# Substitutions in a minibinder against 30S ribosomal protein S6

The target is 30S ribosomal protein S6 from a marine sediment metagenome.

Target sequence: MRRYEMMMITDSTLGEKEQEDLVSKVKDIISKYDAELYSIDKWGEKKLAYSIKGYDIGTYYVLFFSGSNELIEELKRVLKITEGIIRFRIFRREDLEKVE

Starting binder sequence: GALERYKEIKELFEKYAPKGKAEEIAKSIRAFVVNVADYSEDEEIFRKAFELAKSFIKENPKLPSAKRLLNMLKQLGFEDYDEEFFKEYQ

Modelled complex:
Amino acid sequence: MRRYEMMMITDSTLGEKEQEDLVSKVKDIISKYDAELYSIDKWGEKKLAYSIKGYDIGTYYVLFFSGSNELIEELKRVLKITEGIIRFRIFRREDLEKVE
Amino acid sequence: GALERYKEIKELFEKYAPKGKAEEIAKSIRAFVVNVADYSEDEEIFRKAFELAKSFIKENPKLPSAKRLLNMLKQLGFEDYDEEFFKEYQ
């Protein structure tokens, strides 16, 4: 099973409940594809070197999960159009896939 | 802007490297590198971000955070700029 790390940047002006709803949306997609979410690390607010969509600060989350190509395509599709998510990047963790 | 953010992170790295706060520094470097790689048209800032990341990895080669940063750099396309570095630290 392929393993991934996603860096997700949210609108820092959202309240805590709205932040939780965004994280829950990602969790729901991962669950829908019978994939496993290993961890969510909330890094908090960080200044941006380059503004994104007019924002100079973003709230960073890093998620570590397993899944299929179909999961990755669905995440990309949904998160691109989700208000409150200003940017995301998905990295494959091949180094963690060789634990057998 | 980007140069100012670079200087802030470099100062944090120099200040905290001897004090064992590598994970906090690594998070800032990873966030900076991704933001620069995705949005920068300034080759000098791109190079500065890469050098900062390499310095962190060279000083902390066995930390999980350094390995994570190395993997991120490869996928952002930095390997072509210094293939020897990636062969040495992977």
């Amino acid at each position: 099973m392929r393993r991934y790390e996603m860096m997700m940047i949210t609108d820092s002006t959202l309240g805590e409940k709205e932040q939780e709803d965004l994280v829950s949306k990602v969790k729901d997609i991962i669950s829908k594809y019978d994939a496993e979410l290993y961890s969510i690390d909330k890094w908090g607010e960080k200044k941006l070197a380059y503004s994104i969509k007019g924002y100079d600060i973003g709230t960073y989350y890093v998620l570590f999960f397993s899944g299929s190509n179909e999961l990755i395509e669905e995440l990309k599709r949904v998160l691109k159009i989700t208000e409150g998510i200003i940017r995301f990047r998905i990295f494959r963790r091949e180094d963690l896939e060789k634990v057998e | 802007g980007a140069l100012e953010r670079y200087k802030e992170i470099k100062e944090l790295f120099e200040k905290y490297a001897p004090k064992g706060k590598a994970e906090e520094i690594a998070k800032s470097i990873r966030a900076f590198v991704v933001n620069v790689a995705d949005y920068s048209e300034d080759e000098e800032i791109f190079r500065k971000a890469f050098e900062l990341a390499k310095s962190f990895i060279k000083e902390n080669p066995k930390l999980p955070s350094a390995k994570r940063l190395l993997n991120m750099l490869k996928q952002l396309g930095f390997e072509d700029y210094d293939e020897e570095f990636f062969k040495e630290y992977q």

Nothing here is measured: every structure and outcome is a computational prediction.

## A2→F

Predicted affinity decreases sharply with A2→F, so the starting design remains the baseline. In binder helix 1, A2 rests against target A49 and Y50, close enough for a backbone-to-backbone hydrogen bond with A49. With phenylalanine, the binder can no longer be placed reliably on the target. Such a close approach probably leaves too little room for a ring.

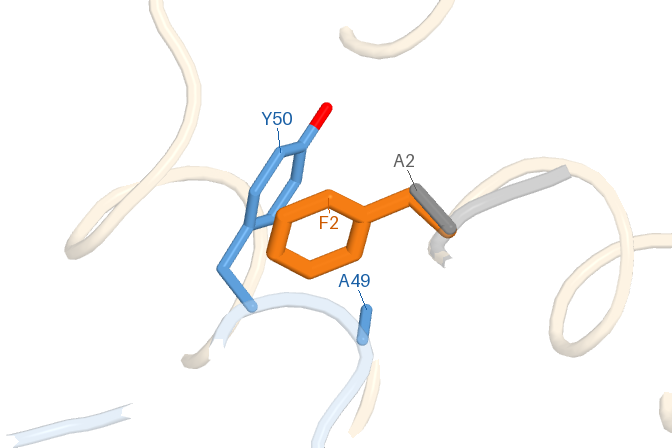
A2→F overlaid on the earlier pose, with the old side chain in gray, the new one in orange and target A49 and Y50 in blue. Dashes in these pictures mark polar contacts in a single prediction; some don't hold up in repeat predictions, and the text doesn't count them.

## I45→T + N71→Q

The variant I45→T + N71→Q scores about level with the baseline and is not kept. In helix 3, I45 leans on target Y50, which the smaller threonine only grazes. In helix 4, N71 hydrogen-bonds to the backbone of target R92, whereas the longer glutamine bonds to target D95. Both positions may be tolerant, or a gain and a loss may cancel.

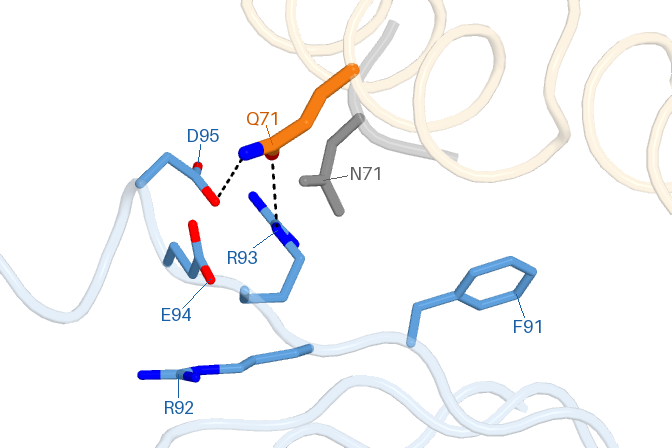
N71→Q beside target F91, R92, R93, E94 and D95.

## S40→T

Computed binding goes down with S40→T, and serine stays. From the loop after helix 2, S40 sits against target Y50 and hydrogen-bonds to it. Threonine also has a hydroxyl but makes no lasting target contact, perhaps because its extra methyl disfavors the required orientation. A new hydrogen bond from the backbone of binder V34 to target R87 does not make up the difference.

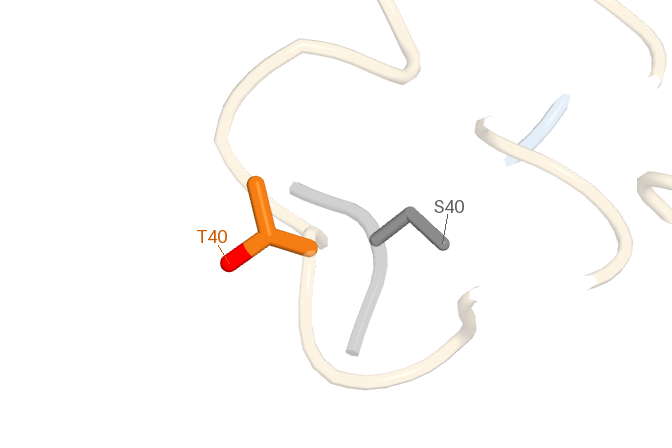
S40→T with the old binder overlaid on the new pose and no target residue near enough to draw.

## A31→S

A31→S scores far below the baseline and is dropped. The methyl of A31, in helix 2, lies against target Y60. The serine variant yields no dependable complex, so the reason has to be inferred: a hydroxyl in a snug, nonpolar contact may give up its water without finding a hydrogen-bond partner. Serine also favors helices less than alanine does.

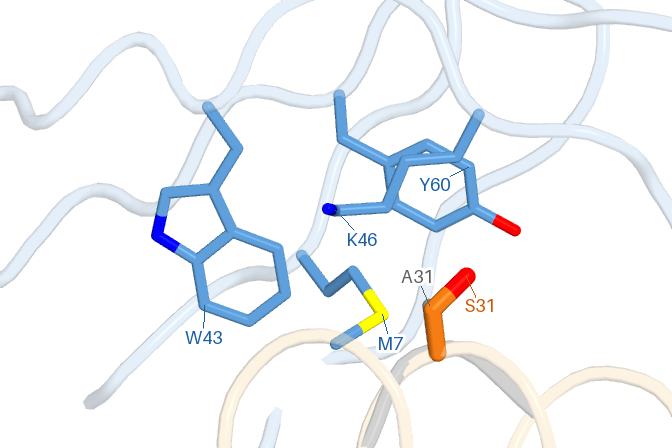
A31→S overlaid on the earlier pose, among target M7, W43, K46 and Y60.

## D38→H

With D38→H, computed binding goes down steeply, leaving the baseline unchanged. D38 in helix 2 forms salt bridges with target R87 and R89. Histidine is bulkier and mostly neutral, a poor replacement for a carboxylate beside arginines. Losing that charge pairing plausibly explains why the prediction no longer settles on a binding mode.

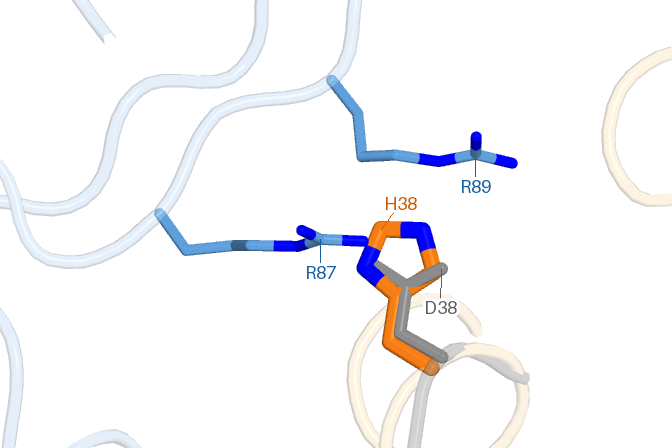
D38→H overlaid on the earlier pose, next to target R87 and R89.

## M72→Y + Q75→E

Predicted affinity decreases greatly for M72→Y + Q75→E, and neither substitution is kept. Both original residues reach from helix 4 to target F91, and Q75 also hydrogen-bonds to the backbone of target R92. The variant's placement is uncertain. Tyrosine may crowd a space that flexible methionine fits, and glutamate lacks glutamine's hydrogen-bond donor, but their effects cannot be separated here.

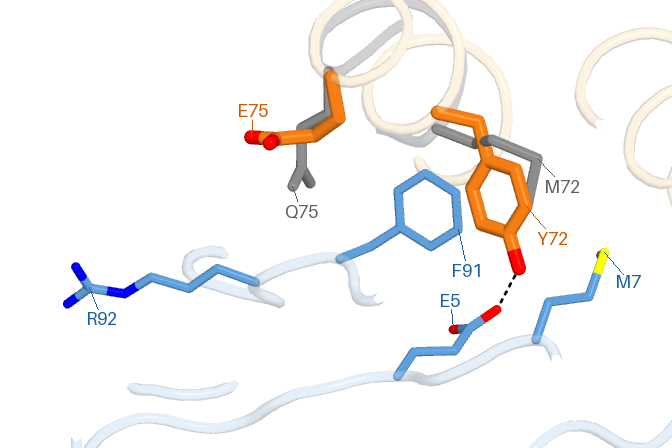
M72→Y + Q75→E with target E5, M7, F91 and R92.

## L76→Y

The L76→Y variant scores far below the baseline, so leucine is retained. L76 in helix 4 makes a hydrophobic contact with target F91. Although aromatic rings often pair well, tyrosine gives no trustworthy docked structure. Its size, rigidity or polar tip may be incompatible with a site that fits leucine.

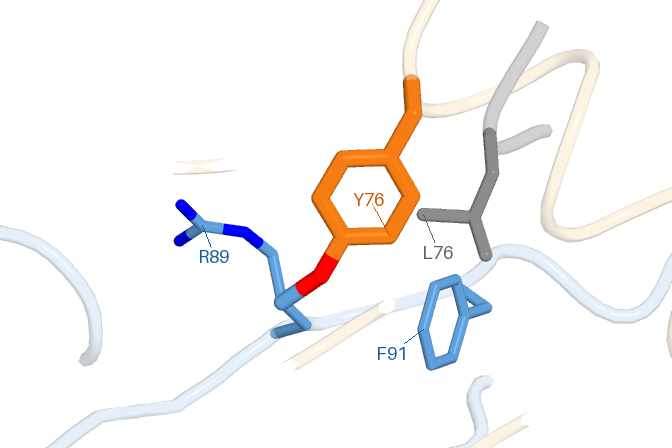
L76→Y near target R89 and F91.

## E8→D

E8→D decreases predicted affinity and is set aside. E8 in helix 1 forms a salt bridge with target K47, while aspartate holds no consistent contact. The charge is the same, so the likely problem is reach: aspartate is a methylene shorter. The backbone of binder V34 again gains a hydrogen bond to target R87 without rescuing the variant.

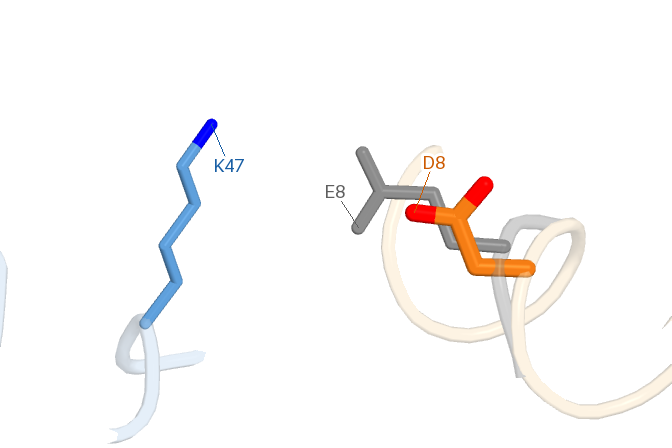
E8→D beside target K47.

## S28→E

Computed binding goes up sharply with S28→E, which becomes the baseline. S28 in helix 2 hardly reaches target K46, whereas glutamate lies along the lysine and forms a salt bridge with it. Added length and complementary charge probably account for the gain. Binder R68 loses its packing against target E5, a loss this variant evidently tolerates.

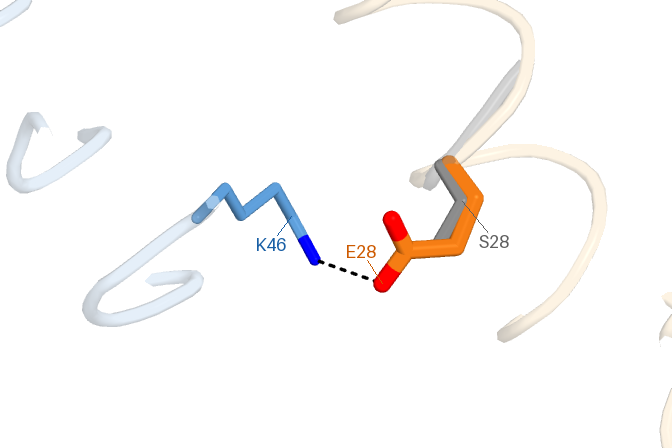
S28→E beside target K46.

## K19→E + E41→D

K19→E + E41→D scores above the baseline, and both substitutions are carried forward. Binder position 19 is in helix 1 and position 41 is in a loop. Neither has a persistent target contact before or after, so contacts do not explain the result. A more negative binder might suit this lysine- and arginine-rich site, but neither substitution can be credited alone.

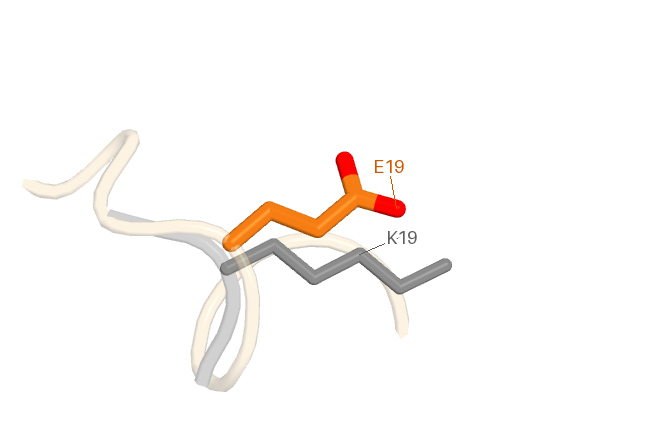
K19→E, with no target residue close enough to be shown.

## V34→I

Predicted affinity decreases greatly with V34→I, so valine stays. In helix 2, V34 nestles against target M7 and F91. Isoleucine keeps those partners, and binder N35 gains a contact with target A49, so the contacts alone offer no explanation. One possibility is that valine already fills the available space and an extra carbon strains the fit.

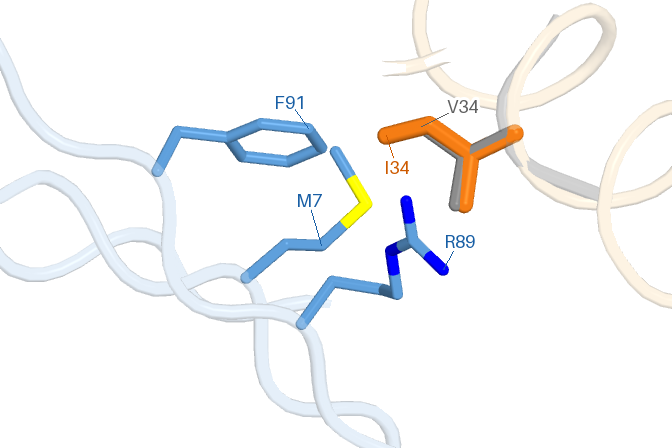
V34→I among target M7, R89 and F91.

## R68→E + L76→D

For R68→E + L76→D, computed binding goes far down, and the pair is discarded. In helix 4, R68 lies against the like-charged target R93, while L76 contacts target F91. Glutamate might be expected to relieve the repulsion, yet no reliable complex emerges. Putting aspartate against a hydrophobic ring is a plausible cause, consistent with the sensitivity seen for L76→Y, though the charge reversal could also contribute.

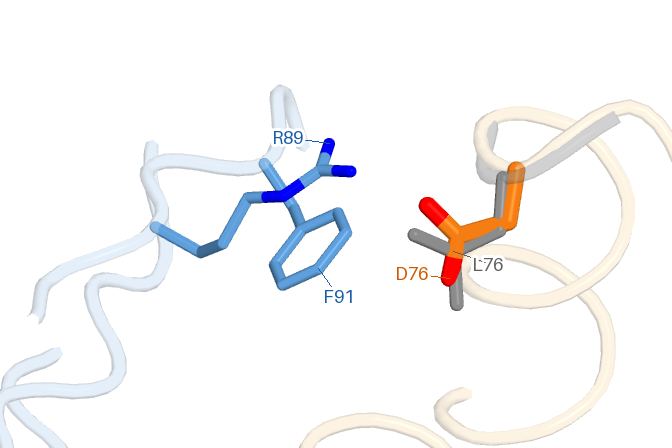
L76→D overlaid on the earlier pose, near target R89 and F91.

## R30→A

R30→A increases predicted affinity and joins the baseline. R30 in helix 2 forms a salt bridge with target E5 and touches target W43. Alanine gives up the bridge but keeps the tryptophan contact. In the new model, binder R68 lies against W43 and pairs with E5, and binder N71 gains contact with target R93. Removing one arginine may make room for another to serve the same patch, so deleting a salt bridge need not be a net loss.

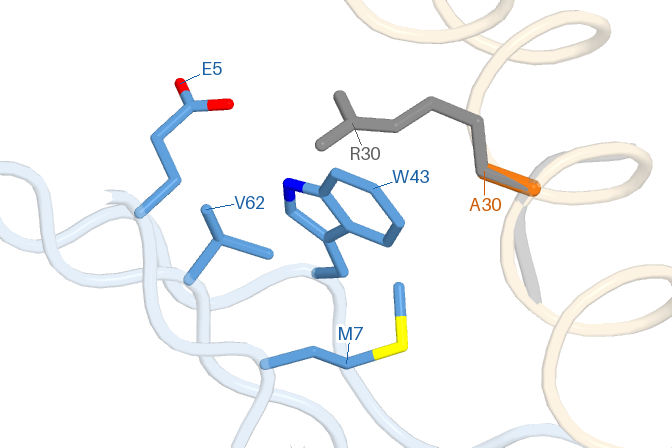
R30→A with target E5, M7, W43 and V62.

## I45→Y + N71→F

Computed binding is essentially unchanged by I45→Y + N71→F, and the baseline holds. Binder Y45 only brushes target Y50, while F71 trades the asparagine's contacts with target R92 and R93 for one with target D95. Elsewhere, binder A2 and R5 gain hydrogen bonds to the target backbone at A49 and K47, respectively, and binder A31 meets target K46. Another neutral result suggests that positions 45 and 71 are permissive, although they change only as a pair.

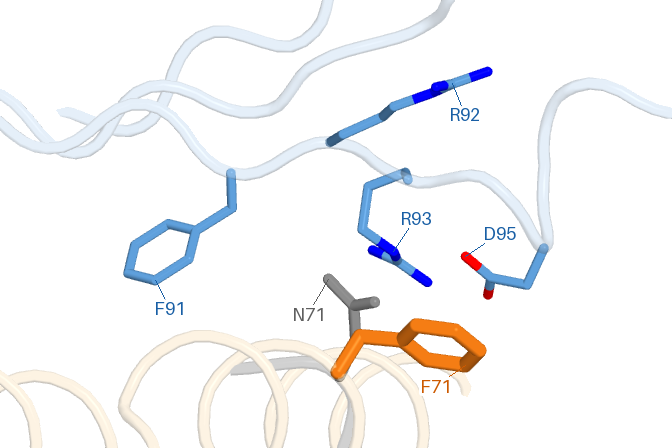
N71→F beside target F91, R92, R93 and D95.

## R5→E

The R5→E variant scores below the baseline and is not adopted. R5 in helix 1 runs alongside target K47 and A49, and glutamate keeps only the A49 contact. Despite its complementary charge, it forms no salt bridge with K47, and the existing bridge from binder E8 disappears. The arginine may help position that lysine. New contacts from binder A31 to target K46 and binder Y39 to target R87 do not compensate.

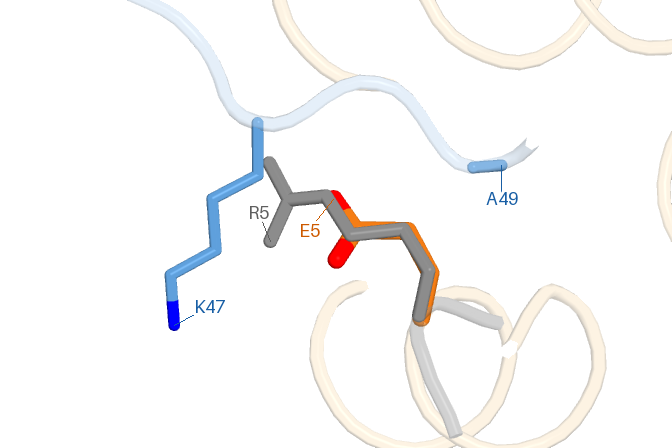
R5→E near target K47 and A49.

## R68→Y

With R68→Y, predicted affinity decreases, so arginine stays. Tyrosine preserves the contact with target W43 and removes the positive charge near target R93, but it cannot form the salt bridge with target E5. Binder N71 also loses touch with R93. The bridge appears to be worth more than relief from the neighboring repulsion.

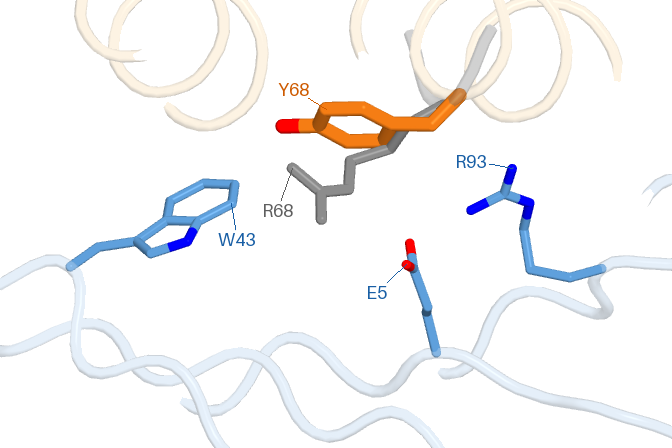
R68→Y with target E5, W43 and R93.

## R68→Q

Computed binding goes down for R68→Q, and the baseline is retained. Glutamine touches target E5 and hydrogen-bonds to it, but loses the charge pairing and the contact with target W43. Added contacts from binder A31 to target K46 and binder M72 to target M7 are not enough. Tyrosine and glutamine each seem to do part of a job that arginine does in full.

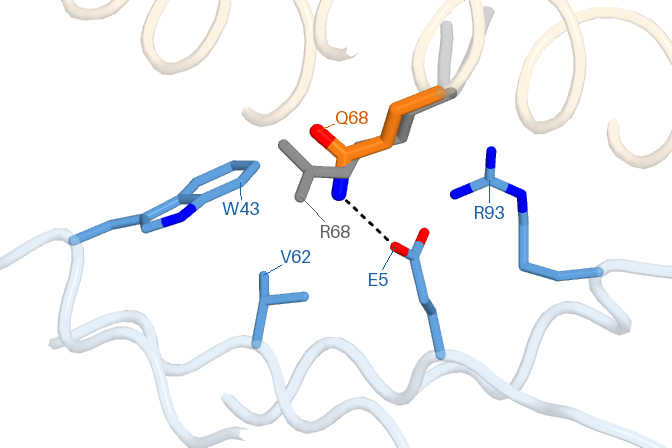
R68→Q with target E5, W43, V62 and R93.

## K19→E + S28→E + R30→A + E41→D

The best design carries K19→E + S28→E + R30→A + E41→D. Its predicted affinity is far above that of the starting binder, and its interface is modelled with confidence.

Final binder sequence: GALERYKEIKELFEKYAPEGKAEEIAKEIAAFVVNVADYSDDEEIFRKAFELAKSFIKENPKLPSAKRLLNMLKQLGFEDYDEEFFKEYQ

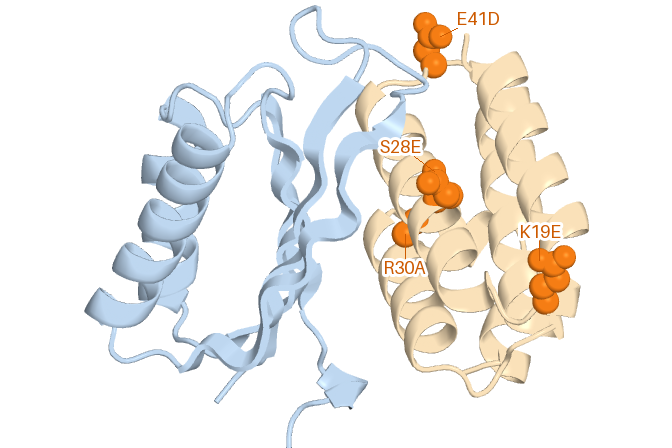
The final complex, with the target in pale blue, the binder in pale orange and side chains that differ from the start as orange spheres.

## What this target wants from a binder

The predictions favor acidic side chains that reach the target's basic residues: binder E8 for K47, E28 for K46, and D38 for R87 and R89. Length appears to matter along with charge. They also favor arginine at binder positions 5 and 68, with alanine at 30, where it may leave R68 room to engage target E5 and W43.

At the nonpolar contacts, the models prefer closely fitted aliphatic side chains: binder A2 against target Y50, A31 against Y60, V34 against M7 and F91, and L76 against F91. Binder M72 and Q75 also meet F91 and fare poorly when replaced together. Target Y50 is surrounded by binder N35, V36, Y39 and S40, of which only S40 is probed, with serine preferred over threonine.

Binder positions 45 and 71 look the most forgiving of the interface sites tried. The predictions argue against extra bulk at 2, 34 or 76, a hydroxyl at 31, a shorter acid at 8, and giving up the charge at 38 or 68.